# Shaping a minibinder for an Arthrobacter DUF7793 protein

A tryptophan on one of the target's helices marks this site, with leucines further along the helix and a strand alongside. The target is a DUF7793 domain-containing protein from Arthrobacter, possibly a single domain of it, and the binder is a 92-residue minibinder. All structures and outcomes come from computation, and no experiment confirms them.

Target sequence: MSNQDRVVPDFDLEPDFIVERIDLCVIRVSPTRHVAVTEEHALAILERSFQLTGHRPYVMLIDMGLVNDVSPTARRVLMSARHIRAAAMLGRTPMDRMLAAPYEDAVYPAKYFTDKQTAGQWLKLIHDLVCEDPIEHTISLTVDLEPLKAWPRPRRTRY

Starting binder: MKRSPKEIRKFLKELLIAIIMQVRDFNPEAIEVLSNLVRAFKKLTSGDSSSPSAIKEFRDALRNILKVMGGKLDDELKKKIENAIEYLEKNQ

Predicted starting complex, target first:
Amino acid sequence: MSNQDRVVPDFDLEPDFIVERIDLCVIRVSPTRHVAVTEEHALAILERSFQLTGHRPYVMLIDMGLVNDVSPTARRVLMSARHIRAAAMLGRTPMDRMLAAPYEDAVYPAKYFTDKQTAGQWLKLIHDLVCEDPIEHTISLTVDLEPLKAWPRPRRTRY
Amino acid sequence: MKRSPKEIRKFLKELLIAIIMQVRDFNPEAIEVLSNLVRAFKKLTSGDSSSPSAIKEFRDALRNILKVMGGKLDDELKKKIENAIEYLEKNQ
């Protein structure tokens, strides 16, 4: 009856984050609920991201809107990631900006934005510059960066 | 300057990254000049040798960066851009 052996040390990223490949070499990371980011989160995000791109370098769009904190070890792991070529960090609050500030010292270009369209435009510019496959890695980011998942919800088309 | 083409490409790439990192206002004019700069860089570096017209196009794109947003870039970066322009003029 005891479930003591069911406490598995395996880390399950899915309850806290969705990691998606939204273009050939573009990863989007989105929190699904309020989260304090741990080292295990950081490692899992990087492992999943690299897997989704077929073990190739990528650029990352990360939504910080539900991130409450980033541990020092998680921050170090993310700032030193070898396969991220650039990152756009999307947030809304002064707390989000503060959590993003250390990434000015990351080993890759990283920049904080409050506007989704601007973040996408910056990410495209940087990608076009740092992409080592000039023939096939022109990415297209739009103002409407809806998830690639097929969720049943009405689309808004107000222009 | 007796630098290899590879070293020059790396220097120019790092310069462009620095420019893009310092831009804070991505208004349509800024996006246009930055896009033109990246495109001109890719043309400059896409072959075994650079044509005079590719060099001129890239040099002109750097001048436009200074014209449109030079006041918003720090002095060290502006100096590097000016030095790159001067180098490219000398190699025409």
């Amino acid at each position: 009856m005891s479930n003591q052996d069911r406490v598995v040390p395996d880390f399950d990223l899915e309850p806290d984050f969705i990691v998606e490949r939204i273009d050939l070499c573009v990863i989007r990371v989105s929190p699904t609920r309020h989260v304090a980011v741990t080292e295990e989160h950081a490692l899992a995000i990087l492992e999943r991201s690299f897997q989704l791109t077929g073990h190739r370098p990528y650029v990352m769009l990360i939504d910080m809107g539900l991130v409450n904190d980033v541990s020092p070890t998680a921050r170090r792991v993310l700032m030193s990631a070898r396969h991220i070529r650039a990152a756009a960090m999307l947030g809304r609050t002064p707390m989000d900006r503060m959590l993003a500030a250390p990434y000015e010292d990351a080993v890759y270009p990283a920049k904080y934005f409050t506007d989704k369209q601007t973040a996408g435009q910056w990410l495209k510019l940087i990608h076009d510059l740092v992409c080592e496959d000039p023939i096939e890695h022109t990415i297209s980011l739009t103002v409407d960066l809806e998830p690639l998942k097929a969720w049943p919800r009405p689309r808004r088309t107000r222009y | 300057m007796k630098r290899s083409p590879k070293e020059i490409r790396k220097f120019l790439k790092e310069l462009l990254i620095a420019i893009i990192m310092q831009v804070r206002d991505f208004n349509p004019e800024a996006i246009e000049v930055l896009s033109n700069l990246v495109r001109a860089f890719k043309k400059l570096t896409s072959g075994d040798s650079s044509s005079p017209s590719a060099i001129k196009e890239f040099r002109d794109a750097l001048r436009n960066i200074l014209k449109v947003m030079g006041g918003k870039l720090d002095d060290e970066l502006k100096k590097k851009i000016e030095n790159a322009i001067e180098y490219l003029e000398k190699n025409q």

Below, residues numbered above 100 are the target's, and the rest are the binder's. Each step mutates the incumbent, the best design so far, and is compared with it.

## 1. What do I31V and E57D do?

Prediction: The design ranks about level, and the incumbent stays. Ile31 on helix 2 rests against Gln121, which the shorter valine only grazes. Position 57 on helix 3 has no lasting target contact with either acid.

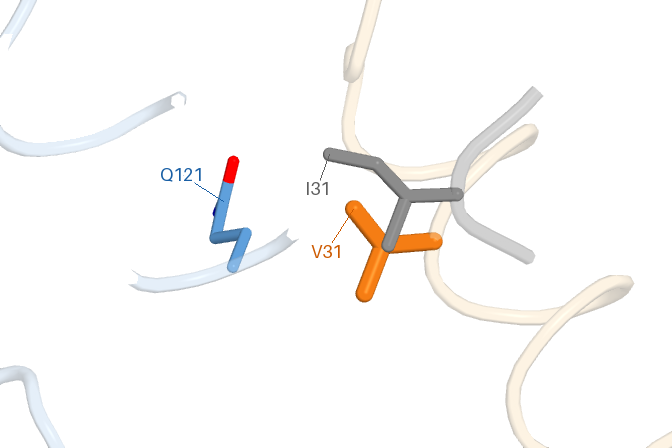
I31V beside Gln121, with the old side chain gray, the new one orange and target residues blue. These views use one predicted model apiece and draw its polar contacts as dashes; a bond that most other predictions lack is treated as absent in the text.

## 2. What happens with K42R and T45R?

Prediction: The pair is expected to help and becomes the incumbent. On helix 2, Lys42 only brushes Asp128, and Thr45 makes no regular contact. Arg42 lies against Asp128 and hydrogen-bonds to its backbone, while Arg45 bonds to the backbone of Leu129 and Cys131 and meets Glu132. Arginine suits the free carbonyls at a helix end, though neither mutation can be credited alone.

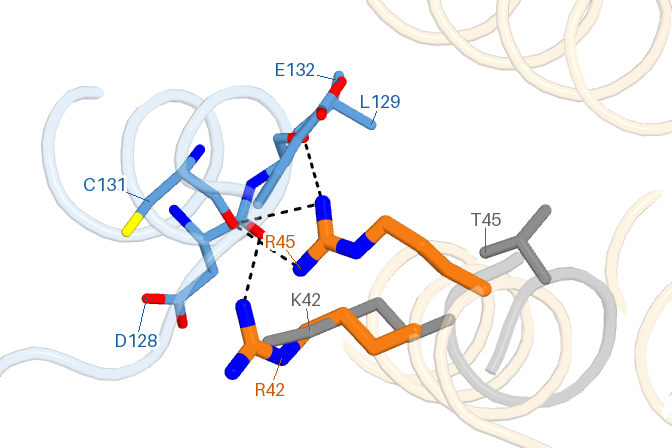
K42R and T45R with Asp128, Leu129, Cys131 and Glu132.

## 3. How do I17L and R45Y fare?

Prediction: This version ranks lower and is dropped. On helix 1, Leu17 keeps isoleucine's contacts with Pro109 and Leu129 but misses Ile126 and Val130, suggesting a poorer fit. Tyr45 loses the arginine's contacts, and Met21 loses its backbone bond to Lys111.

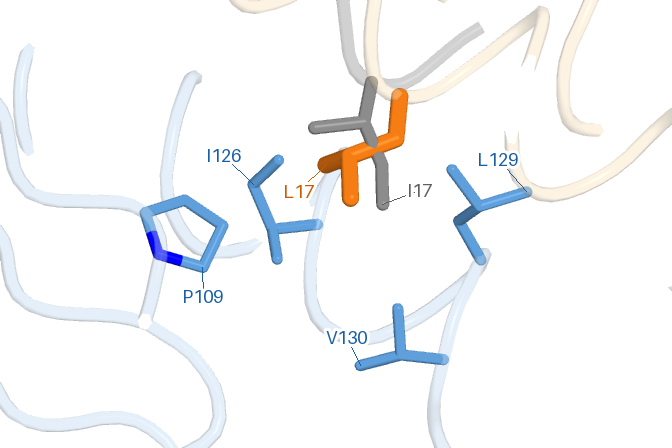
I17L with Pro109, Ile126, Leu129 and Val130.

## 4. What follows from L34M and F41I?

Prediction: By the model, binding is far less likely. These helix 2 positions still touch Leu125 and Leu129 respectively, so their own contacts explain little. Arg42 no longer lies against Asp128, and Arg45 loses its bond to Leu129, hinting that the helix sits differently.

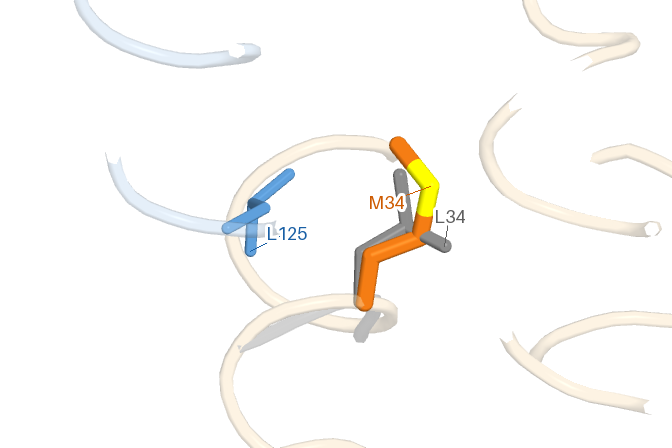
L34M beside Leu125.

## 5. What about V38I with F41L?

Prediction: The pair ranks far lower. On helix 2, Ile38 keeps valine's contact with Asp128 but trades Leu129 for Leu125. Leu41 scarcely reaches Leu129, where phenylalanine sits snugly. Poorer burial of that greasy target residue may be the cost.

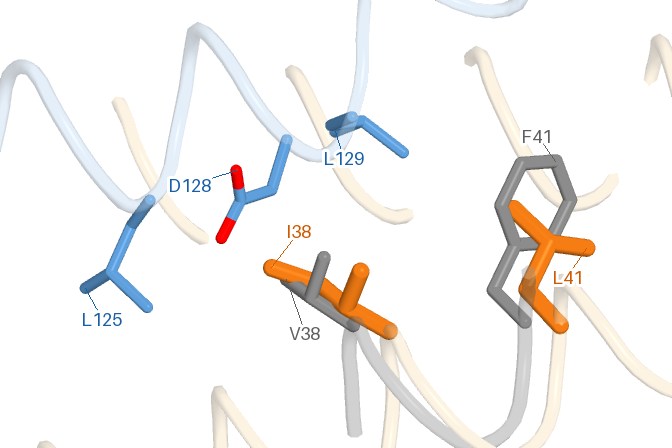
V38I and F41L with Leu125, Asp128 and Leu129.

## 6. What does S46R do?

Prediction: The ranking hardly moves, so the incumbent stands. Ser46 on helix 2 stays clear of the target, and arginine only skims Glu136, forming no salt bridge despite their opposite charges.

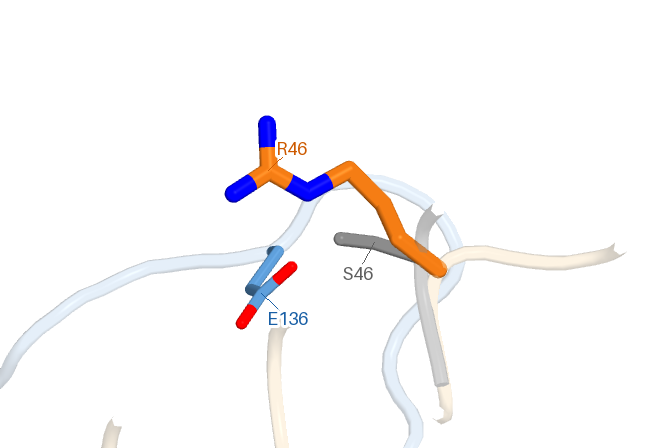
S46R near Glu136, with the old binder laid onto the new pose.

## 7. How do M21W and R42N compare?

Prediction: They are expected to hurt badly. On helix 1, Trp21 keeps the backbone bond to Lys111, reaches Glu104 and bonds to Ala110's backbone, but abandons methionine's contacts with Pro109 and Trp122. Asn42 still bonds to Asp128 without lying against it. New hydrogen bonds apparently do not compensate for lost packing.

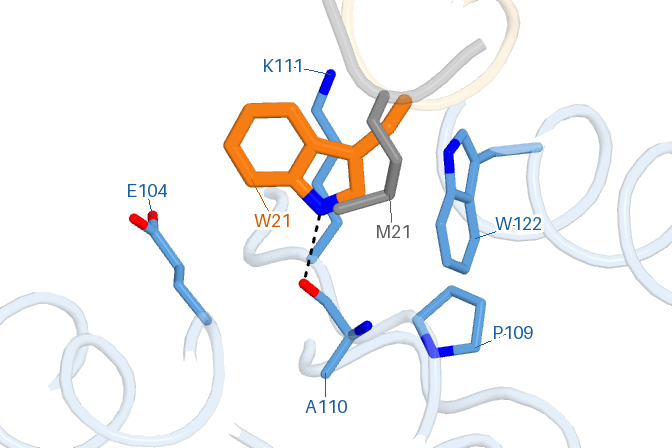
M21W with Glu104, Pro109, Ala110, Lys111 and Trp122.

## 8. What comes of K13F and R42L?

Prediction: The design ranks much lower. Phe13 on helix 1 touches Leu129 and Val130 but cannot form lysine's salt bridge with Glu132. Leu42 cannot hydrogen-bond through its side chain and hardly meets Asp128. The binder settles differently, with Arg45 taking over the salt bridge.

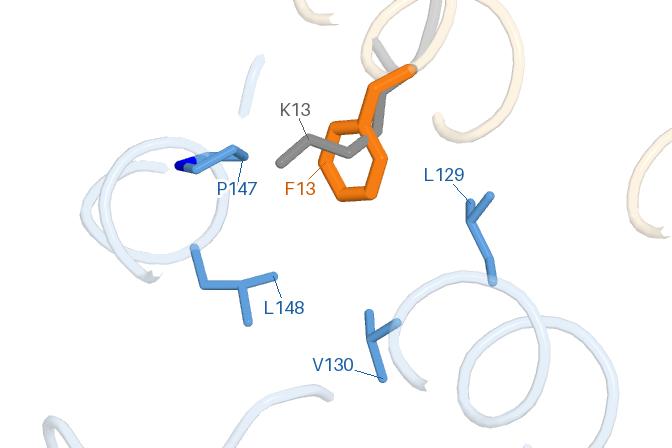
K13F with Leu129, Val130, Pro147 and Leu148, the old binder laid onto the new pose.

## 9. What does L34Y do?

Prediction: It makes binding less likely by the model, and leucine stays. Both side chains touch Leu125, but Ile20 now gains a backbone bond to Trp122 and loses touch with Ile126. The larger ring may disturb neighboring packing.

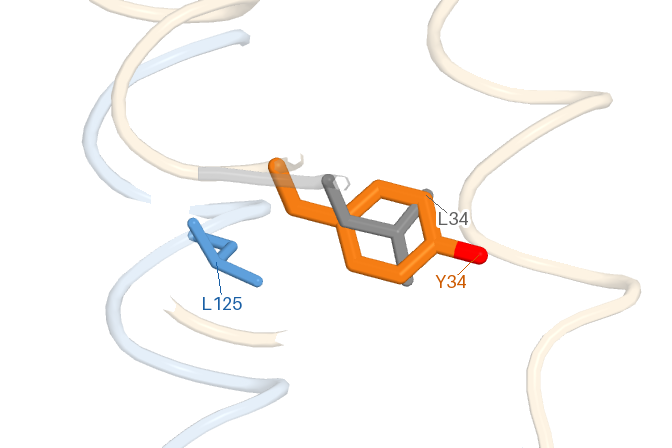
L34Y beside Leu125.

## 10. How do L16V and M21Y fare?

Prediction: The ranking falls sharply. Val16 on helix 1 still touches Leu129. Tyr21 bonds to Ala110's backbone and rests on Lys111, but leaves Pro109 and Trp122, as tryptophan does. A rigid ring may fit here less well than flexible methionine.

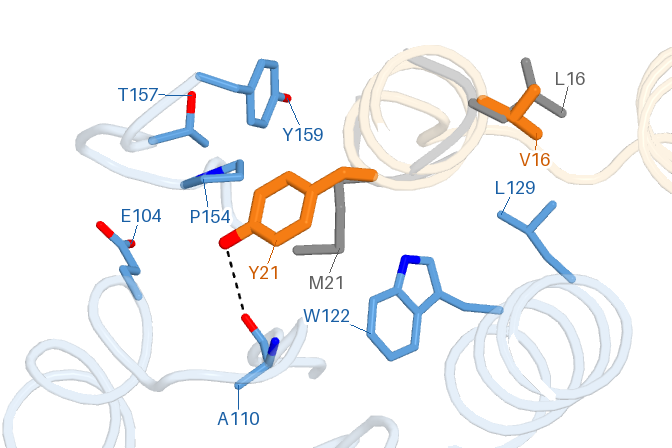
M21Y and L16V with target residues including Ala110, Trp122 and Leu129, the old binder laid onto the new pose.

## 11. What happens with I20L?

Prediction: It ranks higher and becomes the incumbent. Ile20 on helix 1 lies against Trp122, Leu125 and Ile126. Leucine keeps the latter two and meets Trp122 through a backbone hydrogen bond, while Met21 loses its Trp122 contact. That bond also appears in lower-ranked designs, so leucine's shape may matter more.

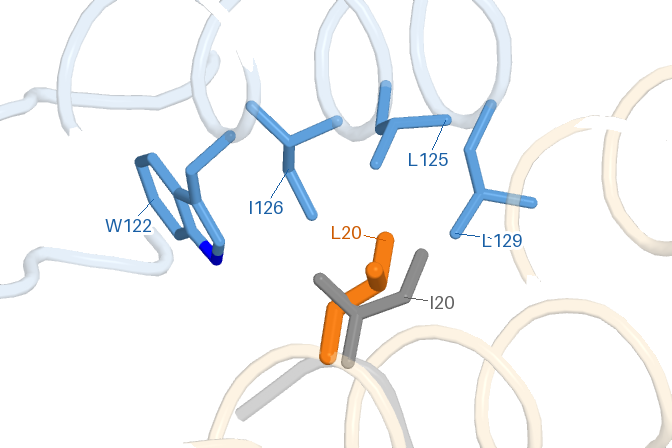
I20L with Trp122, Leu125, Ile126 and Leu129.

## 12. What is the effect of R45I?

Prediction: Binding is about as likely by the model, and the incumbent remains. Isoleucine gives up the bonds to Leu129 and Cys131, and the bridge from Lys13 to Glu132 also disappears. These contacts look dispensable, which points indirectly to Arg42 for the gain in step 2.

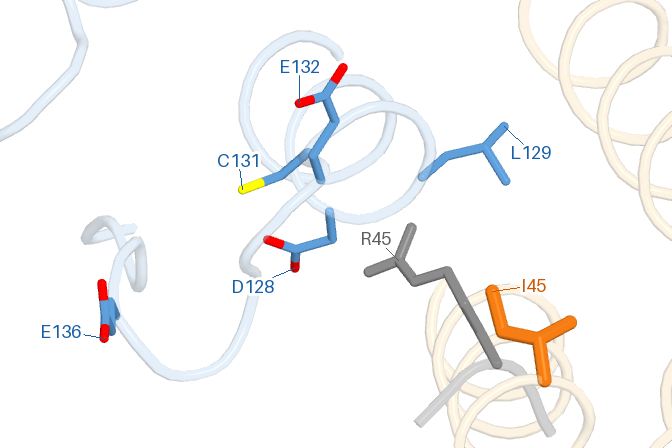
R45I with Asp128, Leu129, Cys131, Glu132 and Glu136.

## 13. What do L16W and M21L do?

Prediction: Together they are expected to hurt a great deal. Trp16 still touches Leu129, and Leu21 keeps Pro109 and the backbone bond to Lys111 but stops resting on that lysine. Val38 loses Leu129, and Arg42 no longer lies against Asp128, perhaps because the bulky tryptophan crowds helix 2.

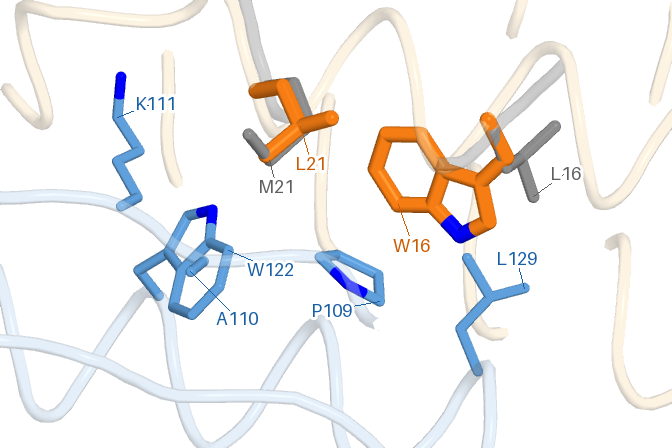
M21L and L16W with Pro109, Ala110, Lys111, Trp122 and Leu129.

## 14. What about I31V with R45K?

Prediction: There is no clear change, and neither is kept. Val31 again only grazes Gln121. Lys45 brushes Leu129 and Cys131 without arginine's hydrogen bonds, further suggesting that these are optional.

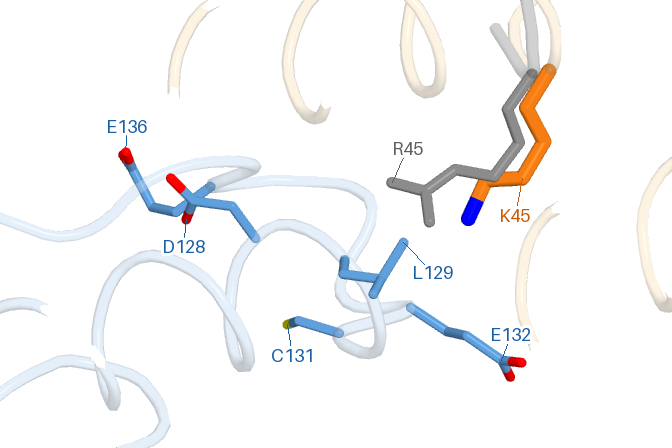
R45K with Asp128, Leu129, Cys131, Glu132 and Glu136.

## 15. How does R3K fare?

Prediction: It ranks alongside the incumbent, which stays. Position 3 lies in a loop, and neither positive side chain holds a contact with the target.

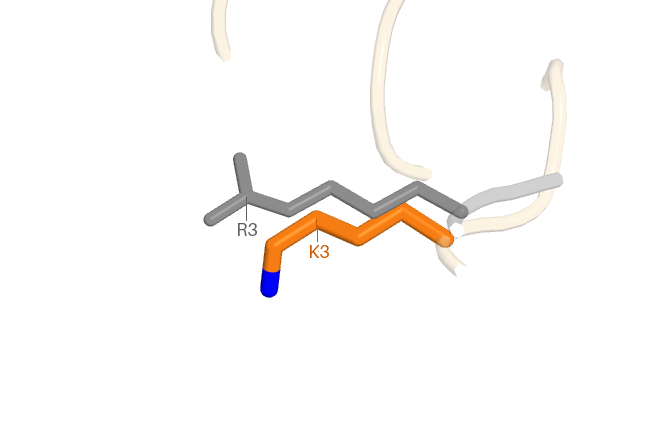
R3K, with no target residue close enough to draw.

## 16. What does L20F do?

Prediction: It is expected to hurt, so leucine remains. Phenylalanine keeps leucine's contacts and adds Leu129, but Ile31 loses Gln121 and Leu34 loses Leu125. The ring may wedge helix 2 away from the target.

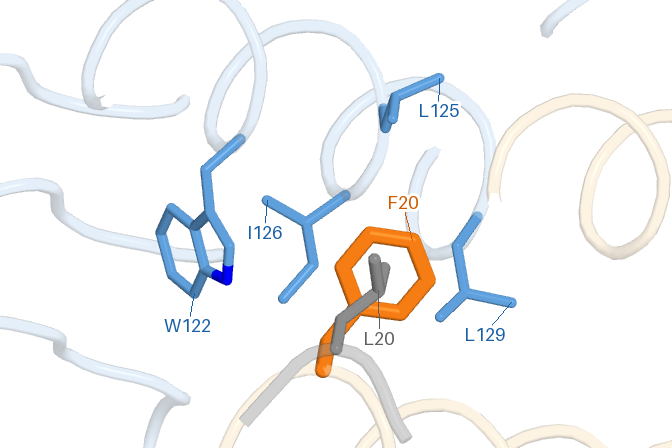
L20F with Trp122, Leu125, Ile126 and Leu129.

## 17. What follows from V23L and F41Y?

Prediction: The ranking is essentially unchanged, and the incumbent holds. Loop position 23 bonds to Lys111 through its backbone, which leucine can do as well as valine. Tyr41 keeps an aromatic ring against Leu129.

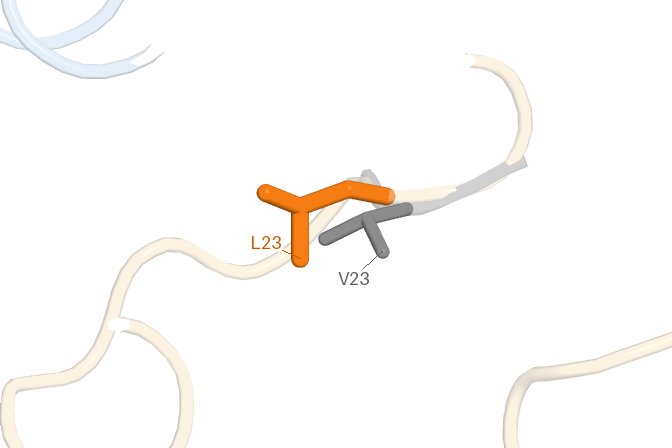
V23L, with no target residue close enough to draw.

## 18. How do K13R and S46N compare?

Prediction: They are expected to make little difference and are not kept. Arg13 preserves the positive charge and the salt bridge to Glu132, adding a contact with Leu129. Asn46, like serine, stays off the target.

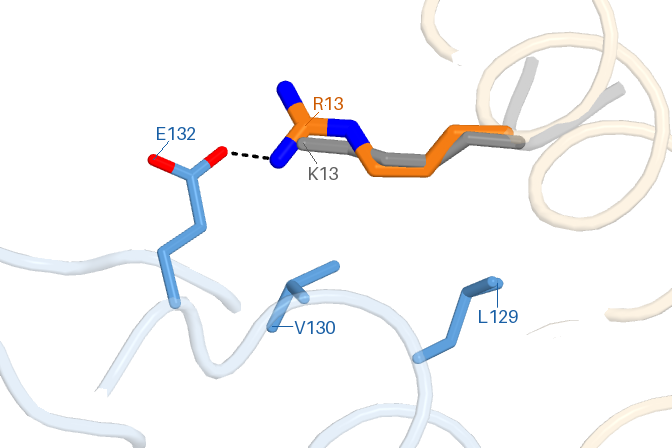
K13R with Leu129, Val130 and Glu132.

## What does this target want from a binder?

The best design comes from step 11 and carries I20L, K42R and T45R. It ranks far above the start, with a confidently predicted interface.

Final binder: MKRSPKEIRKFLKELLIAILMQVRDFNPEAIEVLSNLVRAFRKLRSGDSSSPSAIKEFRDALRNILKVMGGKLDDELKKKIENAIEYLEKNQ

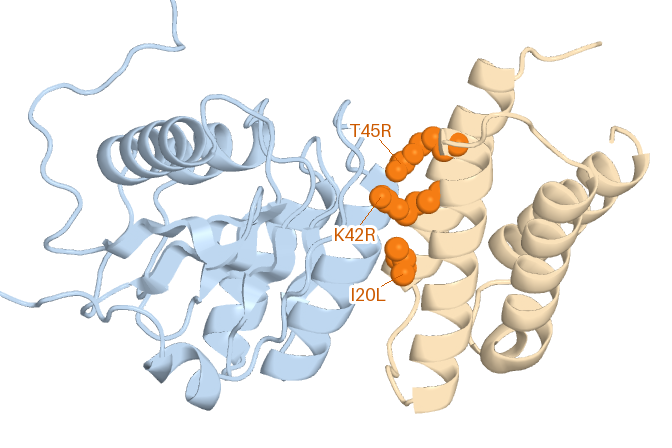
The final complex, target pale blue and binder pale orange, with side chains that differ from the start as orange spheres.

The predictions favor a close hydrophobic fit along the target helix from Trp122 to Val130. The clearest preferences are leucine at 20, over isoleucine or phenylalanine, and leucine at 34, over tyrosine. Phe26 covers Thr118 and Trp122.

Around Leu129, the predictions favor keeping Leu16, Ile17, Val38 and an aromatic ring at 41. Met21 suits the patch by Pro109, with the backbone at 21 and 23 bonding to Lys111. At the helix end, they favor Arg42 against Asp128. These side-chain preferences rest on paired mutations and are less certain.

Positions 3, 45, 46 and 57 appear tolerant, as do conservative swaps at 13, 23 and 31. The predictions argue against rings at 20 and 34, and more tentatively against replacing Met21 or Arg42 or losing the ring at 41. An added contact is not expected to help when it costs the packing around it.